# Redesigning a minibinder against a DUF1801 domain-containing protein

The target was a DUF1801 domain-containing protein from a Flavobacteriales bacterium.

Target sequence: MTNNATTANAYYASLPEERRDALITIRERIAHIWPEIKEDMLYHMPTFHLNGRPLCAIASQKHFMALYVMPYDLLDAFKNDLKVQDHGRSCIRFKRLDAAMLGLLDRIVRFTGAQQDESTITEVKDPIRHSSKRVLSA

Starting binder: EEFSEEVIKEIEKILTEMGVSPEKIREILEDVDDINSLYFVMYNYREKFNFSEEDVEDLLKRIEKALQ

Predicted starting complex, target first:
């Protein structure tokens, strides 16, 4: 049965204690890494936004917890760390939040936010960048 | 909650109709666990795969109906 929570706090409160404690620990770490992070329920699960863009989301599923990350190929940079981990191209699935898992998630969350930050730091204002992909043409 | 094999096959069918290659369909499906992650995945992949908003909305609506 899908969780019907409309706020992140209601989502966490609806979980069994172990799952709630784990996801709140992850939430607190994300906010520590990125103090400007904003949280909502965009995908019906706690979703974290940095600089107005979705960065990642967390969920408690029936058999596991998961971190879902943007962009879709972010985890390619973590190929070696994920060799024995249940994962897709943009998600990591885990049954427990031990210190090693929290450390890996910390590094991933830092990395995905830093990728956004690089584009805002500076730089050369590339005239071609404004031409976007034109994917919206009818 | 987790998608049945029938629902996964329906997602694969719709992605094929949208022109997505079998290799990319496999990658998309590796990230999909339930309806919520499907929403996340379809929007996460939209820009890179040039999915129209209409195709994404049609897929999501068809799968939501299949779950009822």
């Amino acid at each position: 049965m899908t969780n019907n929570a409309t706020t992140a706090n209601a989502y966490y409160a609806s979980l069994p204690e172990e799952r709630r404690d784990a996801l709140i620990t992850i939430r607190e770490r994300i906010a520590h890494i990125w103090p400007e992070i904003k949280e909502d329920m965009l995908y019906h699960m706690p979703t974290f936004h940095l600089n107005g863009r979705p960065l990642c989301a967390i969920a408690s599923q029936k058999h596991f917890m998961a971190l879902y990350v943007m962009p879709y190929d972010l985890l390619d940079a973590f190929k070696n760390d994920l060799k024995v981990q249940d994962h897709g191209r943009s998600c990591i699935r885990f049954k427990r939040l031990d210190a090693a898992m929290l450390g890996l998630l910390d590094r991933i969350v830092r990395f995905t936010g830093a990728q956004q930050d690089e584009s805002t730091i500076t730089e050369v204002k590339d005239p071609i960048r404004h031409s976007s992909k034109r994917v919206l043409s009818a | 909650e987790e998608f049945s094999e029938e629902v996964i096959k329906e997602i694969e069918k719709i992605l094929t109709e949208m022109g997505v290659s079998p290799e990319k369909i496999r990658e998309i499906l590796e990230d999909v666990d339930d309806i919520n992650s499907l929403y996340f995945v379809m929007y996460n992949y939209r820009e890179k795969f040039n999915f129209s908003e209409e195709d994404v909305e049609d897929l999501l609506k068809r799968i939501e109906k299949a779950l009822q």

All structures and binding outcomes here were computed, not measured.

## Trial 1

The binder received Tyr39→Arg and Tyr45→Phe in helix 3, where Tyr39 had grazed target Tyr43 and Tyr45 had rested against target Tyr72. Predicted binding improved, making this the best design so far. Arg39 lay against target Tyr43, while Phe45 kept the old tyrosine's contact. Arginine pairs well with aromatic rings, which may have helped, although neither substitution was tested alone.

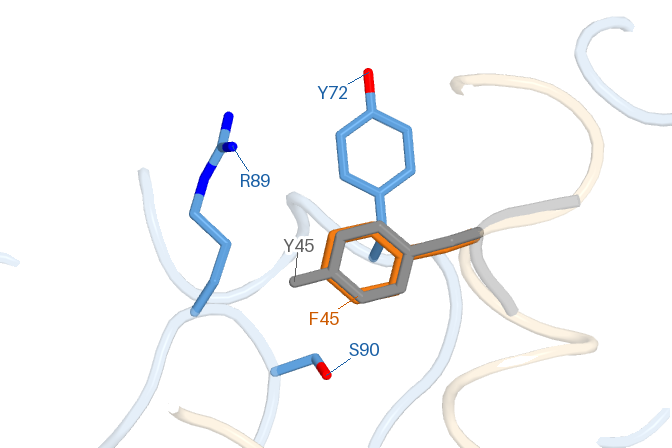
Binder Tyr45→Phe near target Tyr72, Arg89 and Ser90, with the old side chain gray, the new one orange and target residues blue. Each close-up shows one of several predicted models, with close polar atoms joined by dashes; only those that persist from model to model count as bonds in the text.

## Trial 2

Asp33→Glu changed a binder loop residue that touched target Gln61 and Phe64, hydrogen-bonded to Tyr68 and formed a salt bridge with Arg93. Asn44→Asp changed a helix 3 residue hydrogen-bonded to target Ser90 and the backbone of Val69 and Tyr72. With both made, the modelled interaction was undermined.

Glu33 kept the salt bridge but lost the hydrogen bond, and Asp44 retained only its bond to target Tyr72. Glutamate may have been too long, and aspartate cannot donate hydrogen bonds as asparagine does.

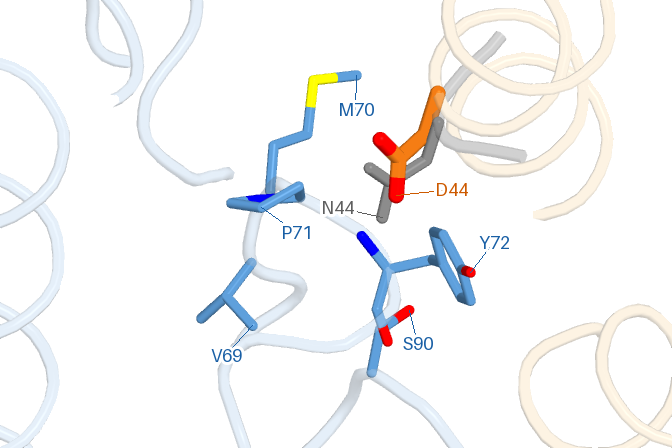
Binder Asn44→Asp beside target Val69, Met70, Pro71, Tyr72 and Ser90.

## Trial 3

Glu30→Thr in helix 2 came with Asn36→Leu and Arg39→Thr in helix 3. Binder Glu30 had made a backbone hydrogen bond to target Arg93, Asn36 had bonded to the backbone of target His44, and Arg39 had leaned on target Tyr43. For predicted binding, the combination was strongly detrimental. No reliable binding arrangement emerged, so the cause could not be traced.

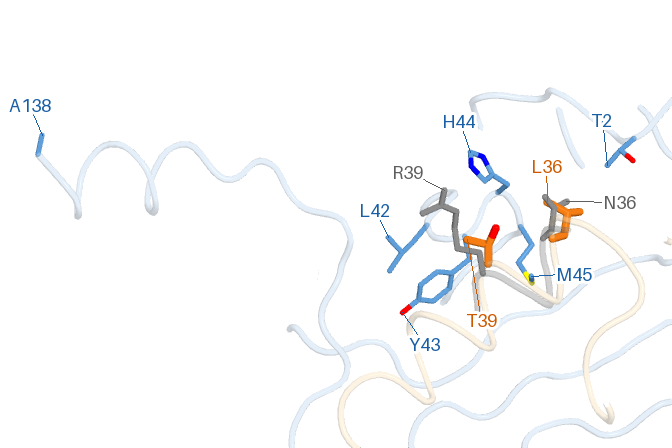
Binder Asn36→Leu and Arg39→Thr near target Tyr43, His44 and Met45.

## Trial 4

Glu30→Ser, at the position bonded to target Arg93, joined Glu53→Ser and Glu57→Asn, at helix 4 positions without stable target contacts. Predicted binding deteriorated sharply. Ser30 kept its bond and reached target Gly88 and Arg89, but the binder shifted, separating Arg39 from target Tyr43 and breaking Asp33's bond to target Tyr68. Those losses may have outweighed the gains.

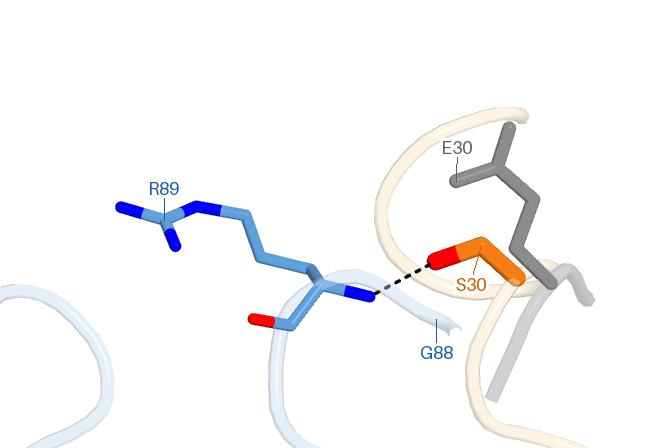
Binder Glu30→Ser beside target Gly88 and Arg89.

## Trial 5

Helix 3 received Arg46→Asn and Lys48→Ile. Binder Arg46 had no regular partner, while Lys48 lay against target Tyr72, close to the like charge of target Arg89. Once these were made, the computed interaction was much weaker. Ile48 only brushed the tyrosine, and the shifted binder lost Glu27's salt bridge to target Arg89. Any relief of repulsion was apparently too small to compensate.

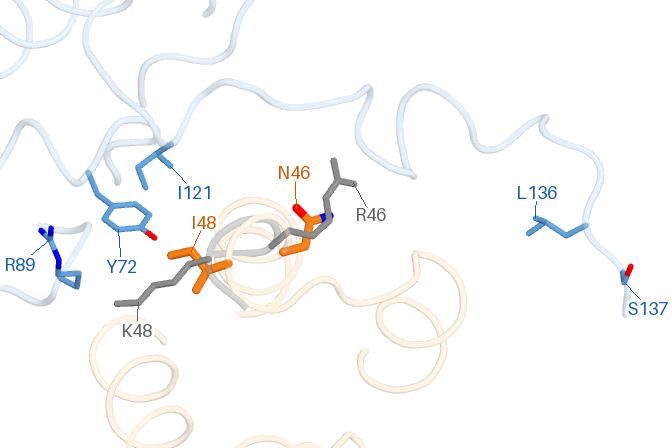
Binder Lys48→Ile and Arg46→Asn with target Tyr72, Arg89 and Ile121.

## Trial 6

Phe40→His was paired with Glu53→Tyr, outside the interface. From helix 3, binder Phe40 had nestled among target Tyr43, Met45, Cys56, Ala57, Tyr68, Val69 and Met70. The pair was predicted to be highly detrimental to binding. His40 no longer reached target Cys56, Ala57 or Val69, and the binder shifted. A smaller, more polar ring probably suited this hydrophobic pocket poorly.

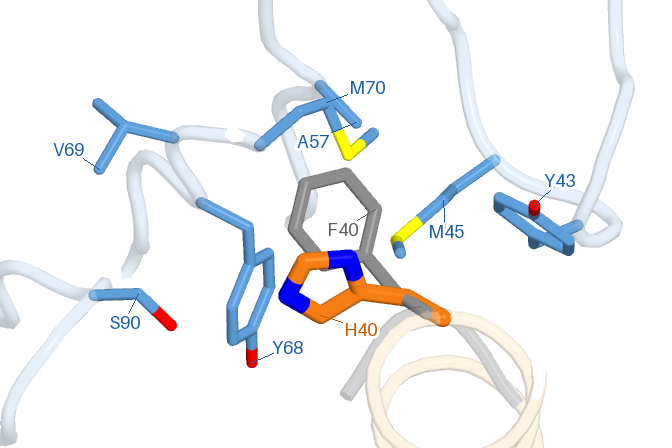
Binder Phe40→His among target Tyr43, Met45, Ala57, Tyr68, Val69 and Met70.

## Trial 7

Asp33→Ile and Asn44→Asp revisited the two hydrogen-bonding positions of trial 2, alongside Glu47→Asp in helix 3, where the glutamate had touched target Glu123. Predicted binding fell steeply. Ile33 still touched target Gln61 and Phe64 but lost both polar links, Asp44 again bonded only to target Tyr72, and Asp47 found no lasting partner. Losing the salt bridge to target Arg93 may explain why this fared worse than trial 2.

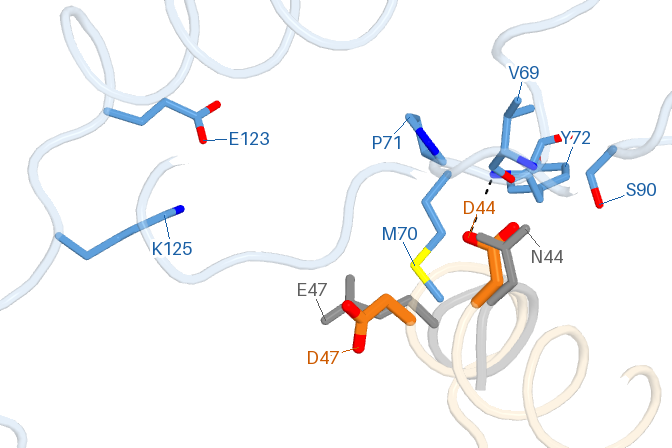
Binder Asn44→Asp and Glu47→Asp with target Val69, Tyr72, Ser90 and Glu123.

## Trial 8

Asp31→Asn was combined with Phe45→Trp. Binder Asp31, in helix 2, had sat against target Gly88 through Cys91, hydrogen-bonding to the Arg89 and Ser90 backbone and the Ser90 hydroxyl. Phe45 had touched target Tyr72. With both replaced, the modelled interaction was severely undermined, and the binder could not be placed with confidence. The lost charge or the bulkier ring could each have been responsible.

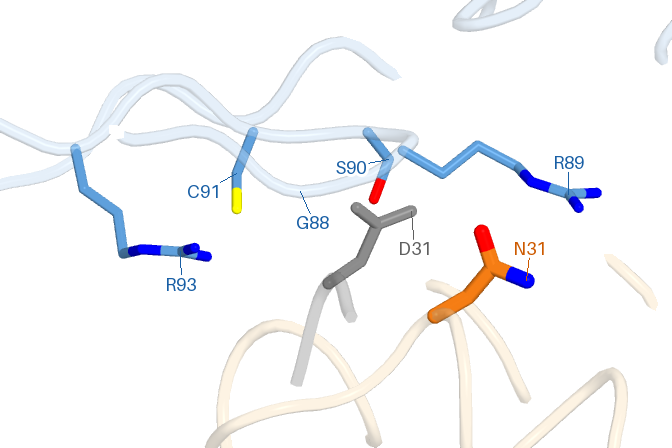
Binder Asp31→Asn beside target Gly88, Arg89, Ser90 and Cys91.

## Trial 9

Asp31→Ser shortened the same loop-binding side chain, and Glu57→Met changed a position outside the interface. For predicted binding, this was detrimental. The binder slid, so that Ser31 bonded to target Tyr72 and Asp33 to the backbone of target Arg89. That a second aspartate moved in suggested that this target loop favors a carboxylate.

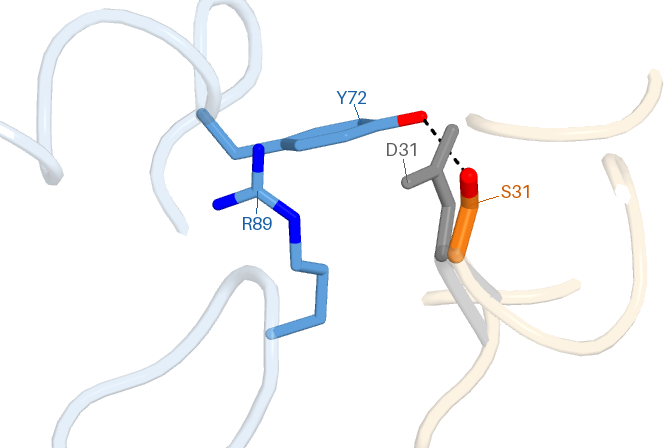
Binder Asp31→Ser near target Tyr72 and Arg89, with the old binder superimposed on the new pose.

## Trial 10

Asp33→Gly removed the side chain linked to target Tyr68 and Arg93, and Glu57→Tyr again altered helix 4. Predicted binding deteriorated greatly. Neither new residue engaged the target consistently. The missing carboxylate was the likeliest cause, though glycine may also have loosened the binder's loop.

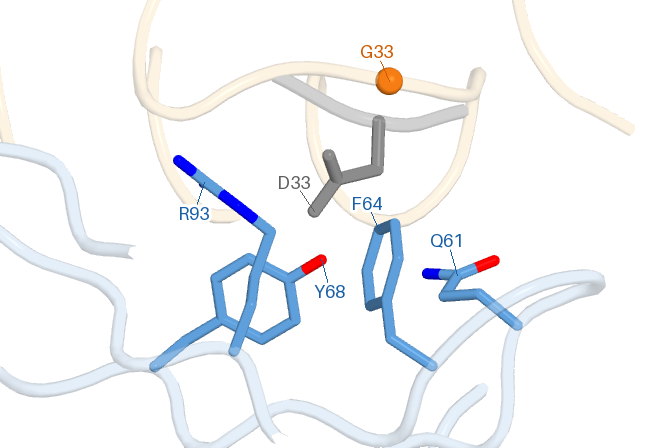
Binder Asp33→Gly with target Gln61, Phe64, Tyr68 and Arg93.

## Trial 11

Asp31→Ser, facing the target's Arg89 loop, was now paired with Glu47→Arg, beside target Glu123. Together they left the computed interaction far weaker. Ser31 again moved to target Tyr72 as Asp33 took over the loop, while Arg47 only skimmed target Lys125. The repeated slide pointed to the shared serine substitution, and neighboring positive charges may have added to the cost.

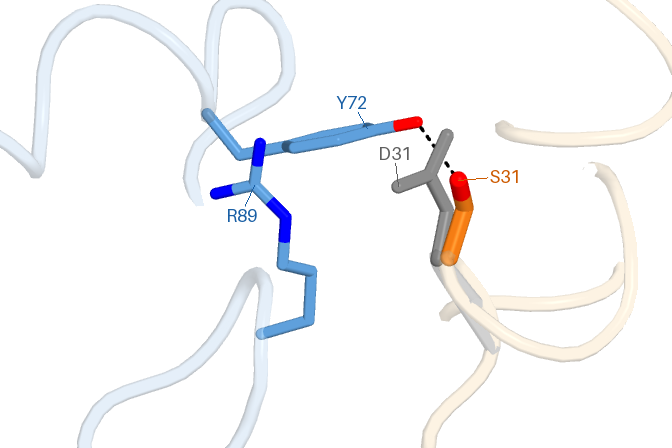
Binder Asp31→Ser with target Tyr72 and Arg89, the old binder overlaid on the new pose.

## Trial 12

Glu2→Trp, Phe40→Met and Phe45→Glu came together. Binder Glu2, near the N terminus, had grazed target His63, Phe40 had filled the hydrophobic pocket, and Phe45 had met target Tyr72. The set was very detrimental to predicted binding.

The binder docked differently, with Trp2 against target His87, Gly88, Cys91 and Arg93. Met40 reached less of the pocket and Glu45 disengaged, losses that the new tryptophan contacts seemingly could not offset.

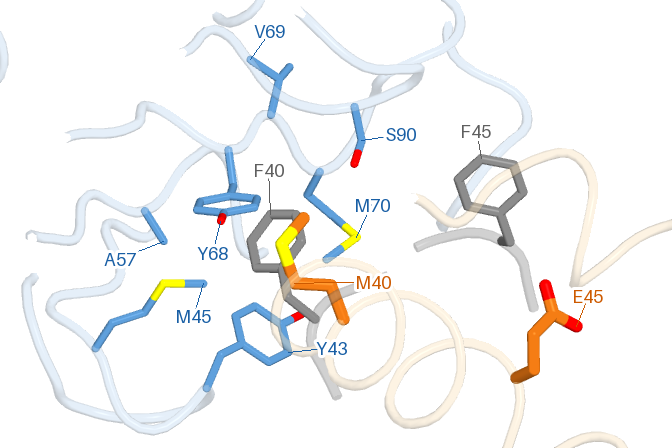
Binder Phe40→Met and Phe45→Glu near target Tyr43, Met45, Tyr68 and Met70.

## Trial 13

The substitutions were Glu1→Gln, Glu47→Leu and Val56→Ile. Binder Glu1 had brushed target Met1, Glu47 had lain against target Glu123, and Val56, in helix 4, had no stable target contact. Predicted binding improved, and this became the best design so far.

The binder shifted, and among the new residues only Leu47 reached the target, lightly, at Thr122. The contacts did not clearly explain the gain, though removing an acid beside target Glu123 may have eased repulsion.

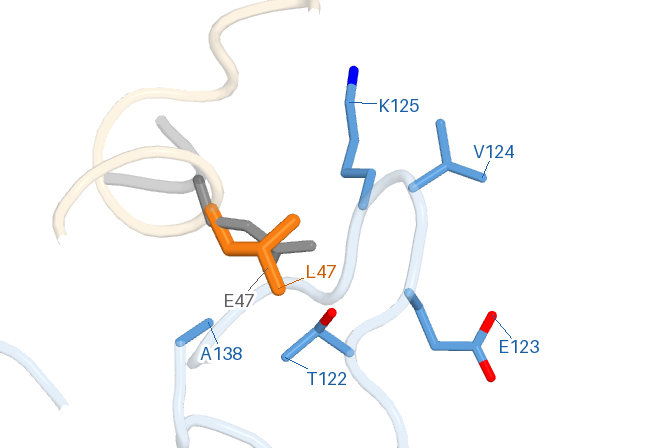
Binder Glu47→Leu near target Thr122, Glu123 and Lys125.

## Trial 14

Asp34→Asn changed a binder loop residue hydrogen-bonded to target Gln61, and Phe45→Ala removed a ring lying against target Tyr72. Once both were made, the modelled interaction was strengthened, giving a new best design so far.

Asn34 kept its bond and also touched target Thr2. Ala45 still met target Tyr72, to which binder Glu27 now hydrogen-bonded from helix 2, although Asp31 lost its bond to the target's Ser90 hydroxyl. Alanine may have made room for Glu27, but either substitution could have supplied the gain.

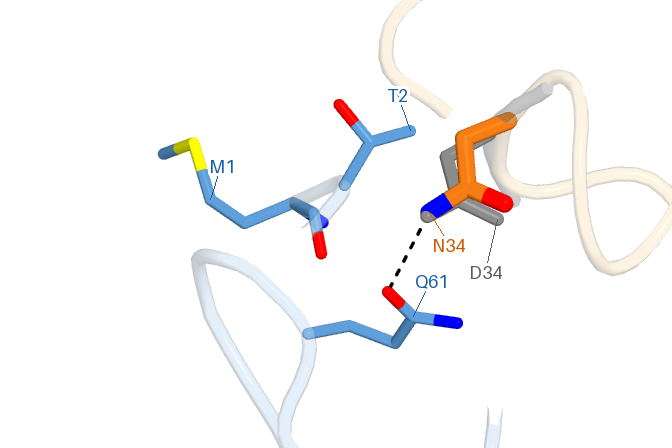
Binder Asp34→Asn beside target Met1, Thr2 and Gln61.

## Trial 15

Asp33→Pro replaced the partner of target Tyr68 and Arg93, and Asn36→Pro replaced a residue touching target His44 and Met45. The prolines were predicted to be strongly detrimental to binding. Pro36 kept only target His44, and Pro33 made glancing contacts with target Gln61 and Tyr68. The lost polar links probably mattered, perhaps together with backbone strain.

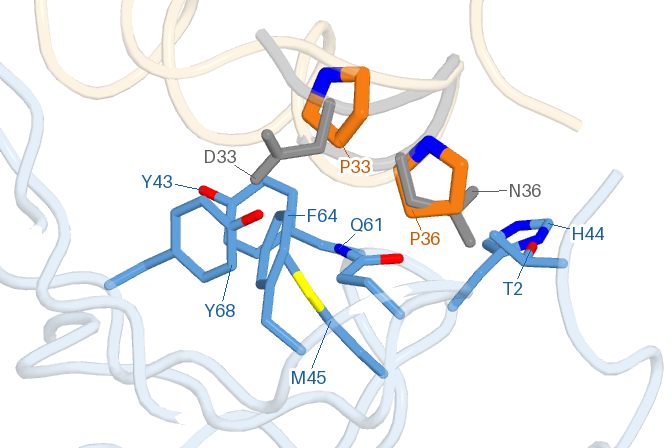
Binder Asn36→Pro and Asp33→Pro near target His44, Met45, Gln61 and Tyr68.

## Trial 16

Asp31→Phe, Asp33→Ile and Phe40→Val changed the binder residues engaging the target's Arg89 loop, Arg93 and hydrophobic pocket, respectively. Predicted binding deteriorated drastically, and no dependable model of the complex emerged. Removing both carboxylates while shrinking the pocket residue plausibly left too little to position the binder.

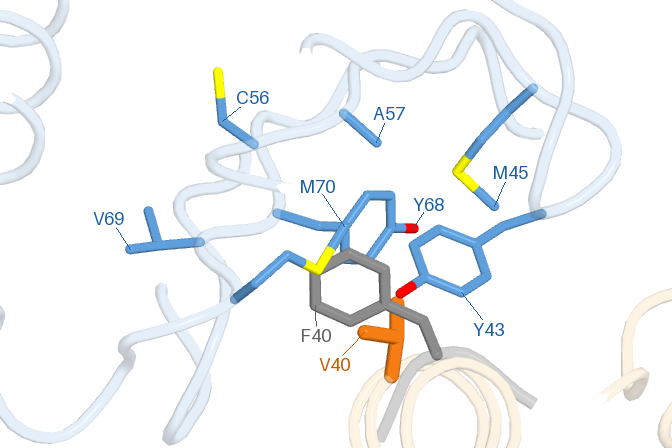
Binder Phe40→Val among target Tyr43, Met45, Ala57, Tyr68, Val69 and Met70.

## The final design and what the target favors

The best design overall came from trial 14, with predicted binding far better than the start's and a confidently modelled interface. It carried Glu1→Gln, Asp34→Asn, Tyr39→Arg, Tyr45→Ala (by way of Phe), Glu47→Leu and Val56→Ile.

Final binder: QEFSEEVIKEIEKILTEMGVSPEKIREILEDVDNINSLRFVMYNARLKFNFSEEDIEDLLKRIEKALQ

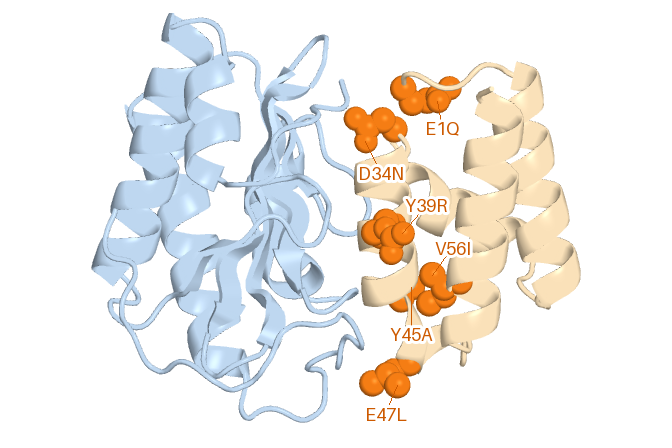
The final complex, with the target pale blue, the binder pale orange and side chains that differ from the start as orange spheres.

Because substitutions always came in groups, preferences at single positions remain inferences. The predictions favored a large hydrophobic ring at binder position 40, filling the pocket around target Met45, Tyr68 and Met70. Around it they favored precise polar partners: Asp31 for the backbone of target Arg89 and Ser90, Asp33 for target Tyr68 and Arg93, and Asn44 for the backbone of target Val69 and Tyr72. Binder Glu27, paired with target Arg89, and Lys48, against target Tyr72, also appeared worth keeping.

The predicted gains came from changes outside that core, in designs with arginine at binder position 39, a neutral amide at 34, a small nonpolar residue at 45 and leucine at 47. The predictions argued against replacing either core aspartate, putting an acid at 44, or exchanging Phe40 for something smaller, more polar or more flexible.